User: The target is UniProt Q2FT37: MGHHLKRVVSPKSWGIPRKTDKFVTKTSPGPHNKNALPIVVWARDQMGIVRNMKEAKHVLREREIIVNGRPVRHPDMGIGIFDIVSIPKSGKHYRILRDKKGRHVTIPIDEDAASSRLVKITNKTIVKGGRIQLNLRDGSNVLTDKQYKSGDSIVLSLKEGQKNEIIDHFPFQPGNMAMIIGGKHSGVVGRIIEHIPVPGSLPNRVILKDESSGESFETIDEYVVMVGRESPAIDRWGIEE
The starting antibody Fv is: VH: QVQLVQSGAEVKKPGASVKVSCKASGYTFTGYQMHWVRQAPGQGLEWVGWIHPLSGGTFYAQKFQGRVTMTRDTSISTAYMELSRLRSDDTAVYYCAREYDIFRGYMDYWGRGTLVTVSS VL: QAVLTQPPSVSGAPGQRVTISCTGSSSNIGADFNVHWYQQLPGTAPKLLIYGNSNRPSGVPDRFSGSKSGTSASLAITGLQAEDEADYYCQSHDWSLSGYVFGGGTQLTVL

Predicted structure:
Amino acid sequence: MGHHLKRVVSPKSWGIPRKTDKFVTKTSPGPHNKNALPIVVWARDQMGIVRNMKEAKHVLREREIIVNGRPVRHPDMGIGIFDIVSIPKSGKHYRILRDKKGRHVTIPIDEDAASSRLVKITNKTIVKGGRIQLNLRDGSNVLTDKQYKSGDSIVLSLKEGQKNEIIDHFPFQPGNMAMIIGGKHSGVVGRIIEHIPVPGSLPNRVILKDESSGESFETIDEYVVMVGRESPAIDRWGIEE
Amino acid sequence: QVQLVQSGAEVKKPGASVKVSCKASGYTFTGYQMHWVRQAPGQGLEWVGWIHPLSGGTFYAQKFQGRVTMTRDTSISTAYMELSRLRSDDTAVYYCAREYDIFRGYMDYWGRGTLVTVSS
Amino acid sequence: QAVLTQPPSVSGAPGQRVTISCTGSSSNIGADFNVHWYQQLPGTAPKLLIYGNSNRPSGVPDRFSGSKSGTSASLAITGLQAEDEADYYCQSHDWSLSGYVFGGGTQLTVL
């Protein structure tokens, strides 16, 4: 598998200068699709906490970076929106978000905010024993005995002894608060007005109201991530202007 | 040689604000987090918060949330701490300190401190 | 009250060994956070003495040593000298306070 790509073809969402190095780390297959940010790009180019690949490999070998409760060992592992990145020995925590221009940003968060993560349910599968496997937008999965729907968001605990417990749920329905993670309205937080199912392979449409401007707008359900019920949980996720 | 040169002593009245500066030299300013730590007369050390100069990201101790703002100017390698709504128990020496290695979380170089006195 | 507890003072004669304790809890030292030590001479800023529990920076004599066990850390000074008279602070991180925490400080007197 190729471990590098030419820097000039790197995704713009990484927010790195395209002409300063000949090659950058290619993201391995996994969560967050093609726009996933390699952990080494984050550590070296965005945060400046390592100088080169040798330092990055040393830091990762020592398990000094934790993503969503698990040590990262490979410099090409991808991170993306809503991921929790932690440096356990110094107690530093970050959430990866996107700005209004669609670029990855790193938001420092406190210990409490870092003890859970928000994730969208993409679909579900019935597994042996009649249990339900929720398949999540970041490529992970969770078993549950409760009923959740595609398009909902769940909050998973990252606390020791409680990892992957579902501790909150934001249904995808009119009246609830959502964040837009792609397209023209990326970064907007609004209230669901209407979900318009579309037959066939075309994306379903969603109409939202940006309550700060009063403006209604339309997007596709792929870009919608629920972030609250009648009241937003935005402060818990570090989504402030 | 790493140096952190802080602004001079300040005398302020209760309710005012103070802005302390910390000019860094001898290293790449944007590569290291900067902490602020204070020490009231005859007392111990108290952590106020940090700023990462590259991103501008900040993190404040809960006691100071809403009253402290940390900023920087990367063109002159200078970090700032502004504390508002001052009261007499804010009288202290305020230190800036560089965090060498964010993976271990220690401060390897300290400024000489800025005395802020809050009195009527 | 300081989050990390240190004795307010310790004393020793020249050449002796002294130890300074730093007692935390399950939310800081007991959660496997690093412990660091600073020396503050009278009228000066703190100076890094020990980092990462037991490491000495360049220029710190090997008669200074640190250790961590359970919820506590310890600074040991052997071959005590007059210039060691100072205040000593331990520092760590506390997840319940989401921040860095210092001990209350220990005044070392050389007799």
Where do they meet?

Expert: Binder residues carry H: or L: for the heavy or light chain, target residues have no prefix, and numbering is sequential along each chain. All structures and outcomes here are computed, not measured.

H:I102 and H:F103 cover a hydrophobic patch around I49 and I87. K92 forms a salt bridge with H:E99, CDR-H2 reaches M47 and P108, and CDR-L3 lies against S90, G91 and E111.

User: Is the L:H93→F variant predicted to bind better than the start?

Expert: No, it is predicted worse. This CDR-L3 histidine hydrogen-bonds to E111 and the S90 backbone. Phenylalanine keeps a ring but cannot make those bonds, a plausible cost, though the variant's pose is too uncertain to confirm it.

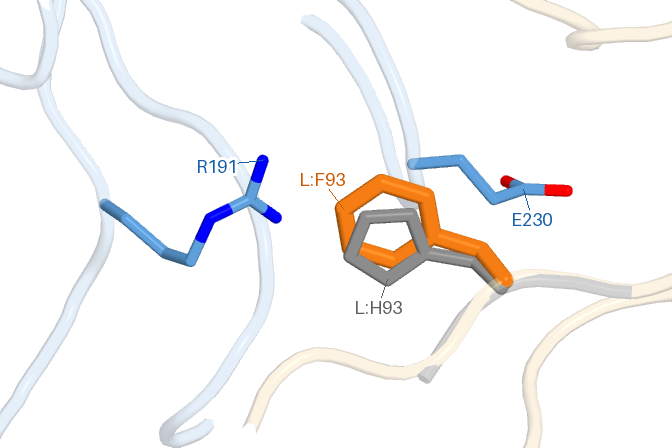
L:H93→F near target R191 and E230 (blue), old side chain gray and new orange, with the old binder laid onto the new pose. These views use one predicted model apiece and draw its polar contacts as dashes; the text follows the consensus of the predictions, so the two can differ.

User: Is binding preserved, improved or reduced after H:F59→K?

Expert: Reduced, in the prediction. The CDR-H2 phenylalanine rests on P108, I109 and D110. No reliable pose emerges with lysine, whose flexible, charged chain probably replaces that flat surface poorly.

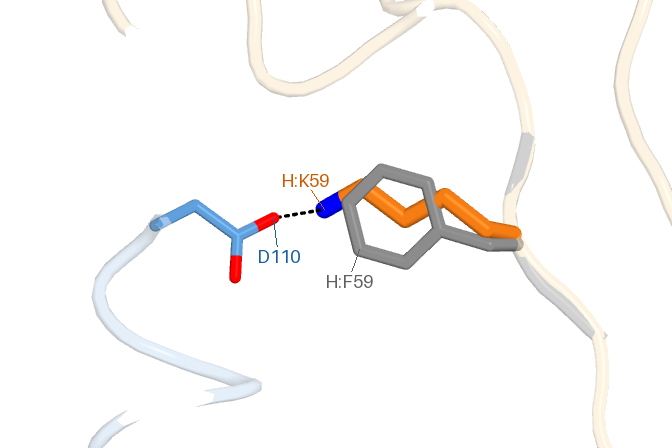
H:F59→K near target D110, with the old binder overlaid on the new pose.

User: Claim: L:H93→Y binds better than the start. Agree or disagree?

Expert: Agree, it is predicted far better and becomes the baseline. Tyrosine gives up histidine's bond to S90 but packs against G91 and E111 and still hydrogen-bonds to E111. Elsewhere, L:Y100 picks up the S90 backbone and H:W50 meets Y94. Since phenylalanine fares worse, the hydroxyl likely matters.

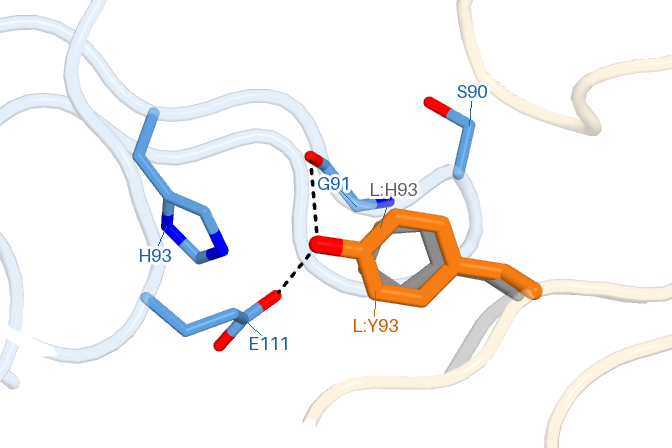
L:H93→Y with target S90, G91, H93 and E111.

User: Is H:W50→D predicted to improve on that baseline?

Expert: No, it is predicted far worse. The CDR-H2 tryptophan spans K92, Y94 and P108. Aspartate's contacts are uncertain, but a possible attraction to K92 seems no substitute for the broad indole ring.

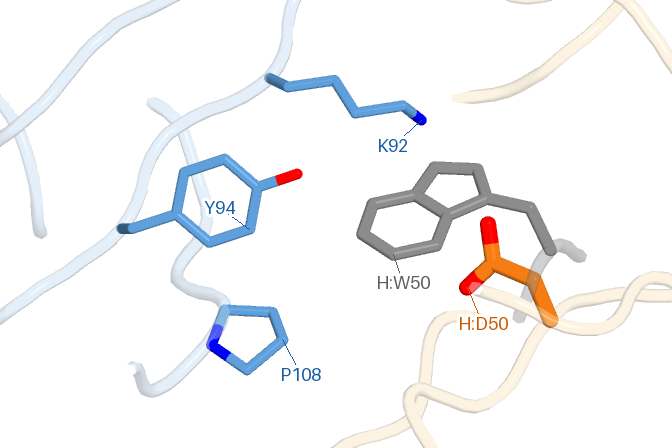
H:W50→D with target K92, Y94 and P108.

User: Does H:I102→Y preserve, improve or reduce binding?

Expert: It sharply reduces predicted binding. This CDR-H3 isoleucine nestles among I49, I87 and K92 while its backbone hydrogen-bonds to S90. Tyrosine may be too bulky for that space, although the variant cannot be placed reliably.

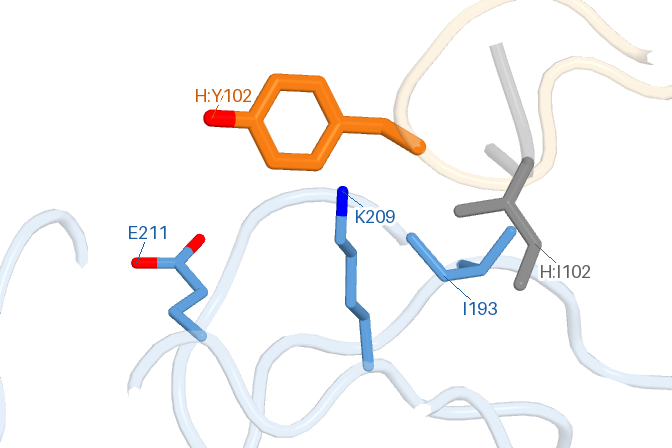
H:I102→Y near target I193, K209 and E211, with the old binder overlaid on the new pose.

User: Claim: L:W95→F beats the baseline. Agree or disagree?

Expert: Disagree; predicted binding is about equal, so tryptophan stays. Either ring in this CDR-L3 position leans on E111, suggesting the full indole is unnecessary. L:S98 gains packing against E111, while H:F103 loses touch with I49.

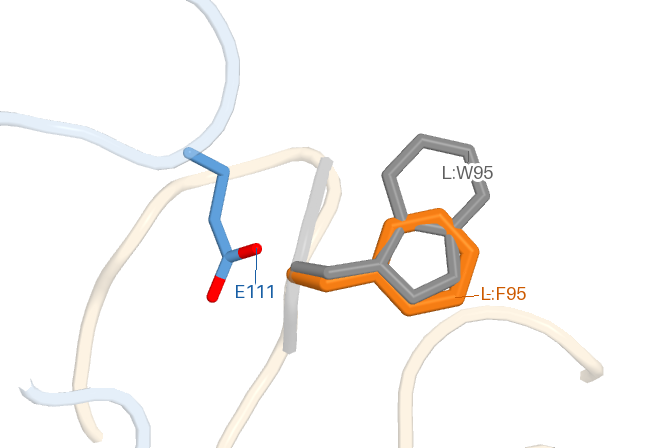
L:W95→F with target E111.

User: Is L:W95→Y predicted to be the better binder?

Expert: Yes, predicted slightly better, and it is carried forward. Tyrosine lies against E111 just as tryptophan does. Its hydroxyl may suit the polar surroundings, but no new contact explains the gain.

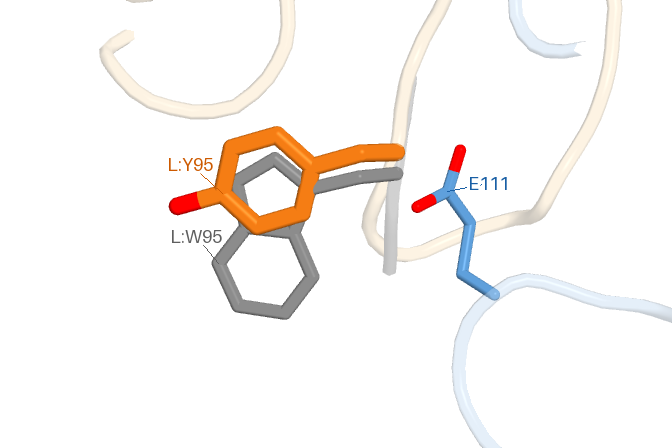
L:W95→Y with target E111.

User: Is binding preserved, improved or reduced with H:S55→N plus L:Y95→N?

Expert: Preserved, as modelled, so the baseline stands. Like the residues they replace, H:N55 in CDR-H2 grazes Q46 and M47, and L:N95 rests on E111. Other changes may cancel out: H:Q33 gains a hydrogen bond to Y94, L:D32 forms a salt bridge with K89, H:Y32 loses R51, and H:H52 switches its hydrogen bond from Y94 to the M47 backbone.

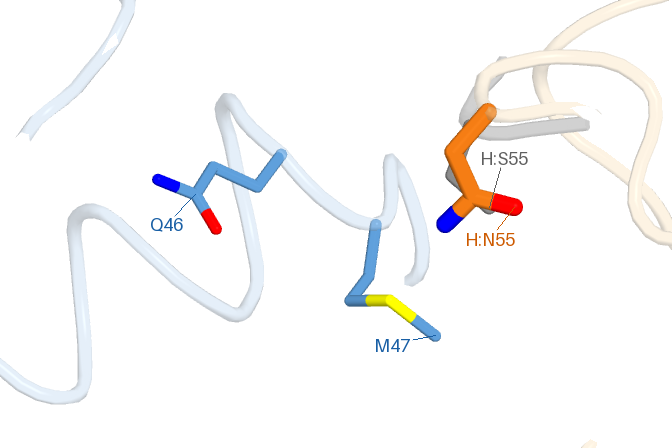
H:S55→N with target Q46 and M47.

User: Claim: H:H52→V with H:F59→I makes a better binder. Agree or disagree?

Expert: Disagree; this CDR-H2 pair is predicted worse. Histidine packs against M47 and Y94 and hydrogen-bonds to Y94, whereas valine only touches P108. Isoleucine keeps phenylalanine's partners. Contacts appear elsewhere, including a bond from H:S55 to the T106 backbone, but H:Y32 loses R51 and H:Q33 loses K92. Neither substitution can be blamed alone.

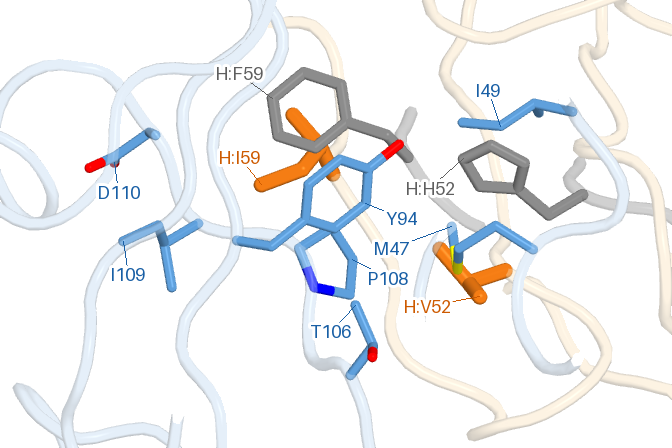
H:H52→V and H:F59→I with target M47, Y94, T106, P108, I109 and D110.

User: Is H:H52→N with L:N34→D predicted to bind better?

Expert: Yes, predicted better, and both join the baseline. H:N52 trades histidine's contacts for a hydrogen bond to the M47 backbone, and H:W50 loses Y94. In CDR-L1, L:N34 has no lasting target contact, while L:D34 brushes K89, where its negative charge may help. The credit cannot be divided between them.

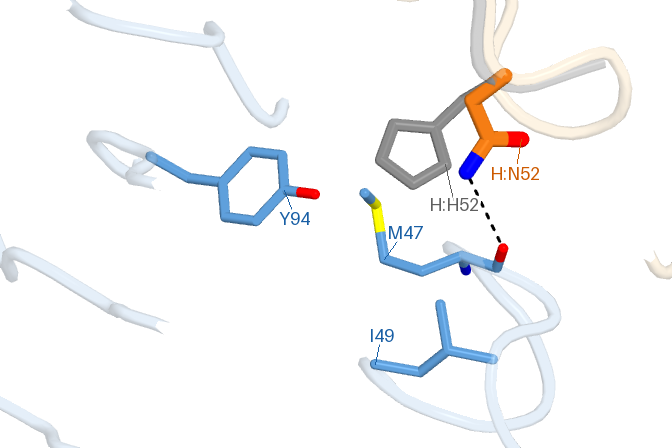
H:H52→N with target M47, I49 and Y94.

User: Is binding preserved, improved or reduced following H:N52→F?

Expert: Greatly reduced, by prediction. Phenylalanine's side chain cannot replace asparagine's bond to the M47 backbone and may crowd the loop. Without a dependable pose, that remains an inference.

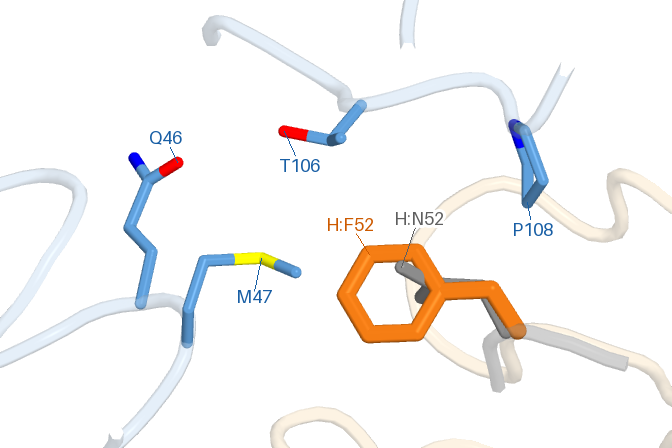
H:N52→F near target Q46, M47, T106 and P108, with the old binder overlaid on the new pose.

User: Claim: L:F33→W with L:D34→N improves on the baseline. Agree or disagree?

Expert: Disagree; it is predicted far worse. In the baseline, L:F33 leans on K89 and L:D34 just reaches it. The variant enlarges the ring and removes the charge together, and its uncertain placement leaves the cause open.

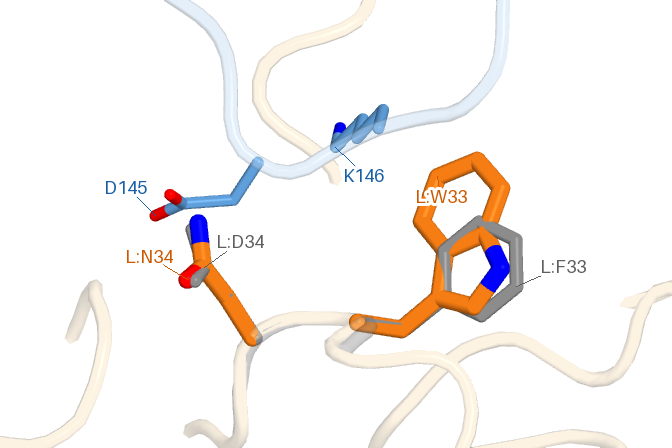
L:F33→W and L:D34→N near target D145 and K146, with the old binder overlaid on the new pose.

User: Is H:F103→H with L:F33→W predicted to be better?

Expert: No, predicted far worse, with no trustworthy pose. H:F103 in CDR-H3 sits among I49, V59, E64, I65 and I87, a mostly hydrophobic pocket that should suit polar histidine poorly. The larger ring beside K89 could also contribute.

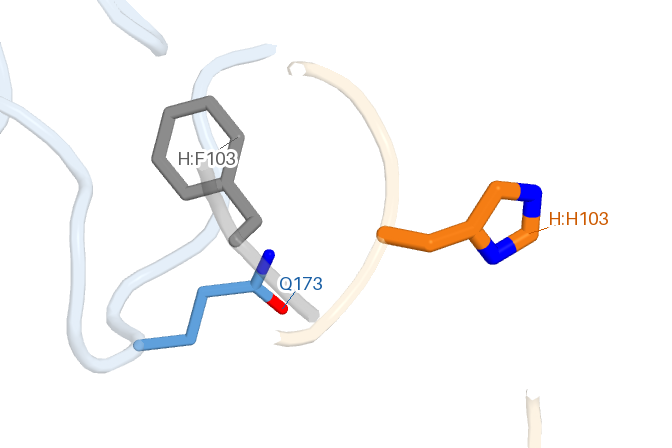
H:F103→H near target Q173, with the old binder overlaid on the new pose.

User: Does L:F33→W alone preserve, improve or reduce binding?

Expert: Predicted binding is preserved, and phenylalanine stays. Tryptophan extends the contact from K89 to P88, S90 and G91, and H:W50 regains Y94, without clear benefit. This points to L:D34→N and H:F103→H as the damaging substitutions in the preceding pairs, at least alongside L:W33.

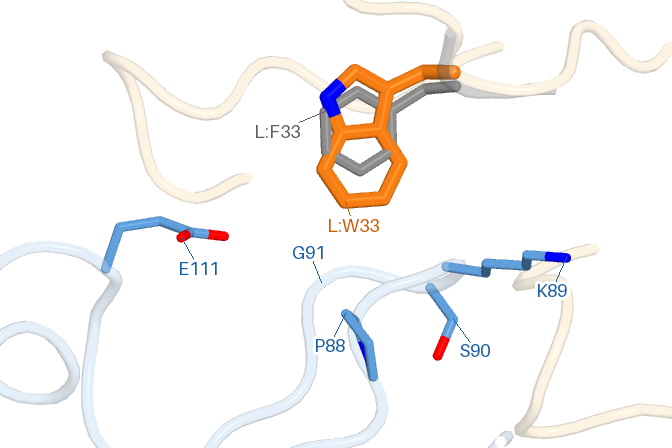
L:F33→W with target P88, K89, S90, G91 and E111.

User: Which design ranks highest overall?

Expert: The one carrying H:H52→N, L:N34→D, L:H93→Y and L:W95→Y, which is predicted to bind far better than the start, with a confidently modelled interface.

Its sequence is: VH: QVQLVQSGAEVKKPGASVKVSCKASGYTFTGYQMHWVRQAPGQGLEWVGWINPLSGGTFYAQKFQGRVTMTRDTSISTAYMELSRLRSDDTAVYYCAREYDIFRGYMDYWGRGTLVTVSS VL: QAVLTQPPSVSGAPGQRVTISCTGSSSNIGADFDVHWYQQLPGTAPKLLIYGNSNRPSGVPDRFSGSKSGTSASLAITGLQAEDEADYYCQSYDYSLSGYVFGGGTQLTVL

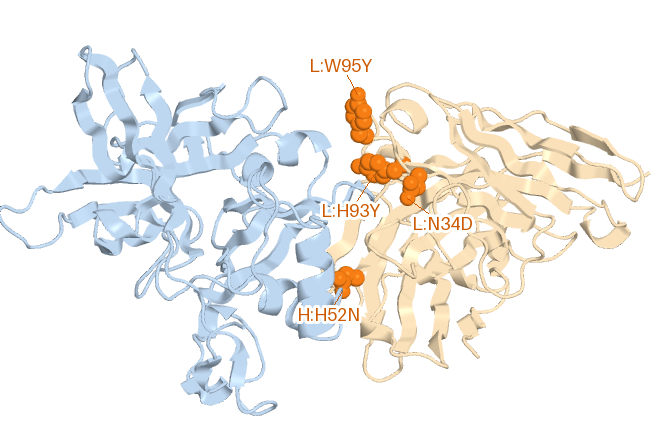
The whole final complex, target pale blue and binder pale orange, with side chains that differ from the start as orange spheres.

User: What does this target want from a binder?

Expert: The predictions favor hydrophobic H:I102 and H:F103 against I49 and I87, and broad aromatics at H:W50 and H:F59 over P108. K92 is held by H:E99 and L:Y100, though no variant tests those positions.

They also favor a ring that can hydrogen-bond to E111, as L:Y93 does, and the combination of small, polar H:N52 by the M47 backbone with acidic L:D34 near K89. L:Y95 is more forgiving, with tyrosine only slightly ahead, and L:F33 accepts tryptophan when L:D34 is present.

They argue against phenylalanine in place of L:Y93 or H:N52, swapping the CDR-H2 aromatics for charged residues, enlarging H:I102 to tyrosine and, probably, making H:F103 polar.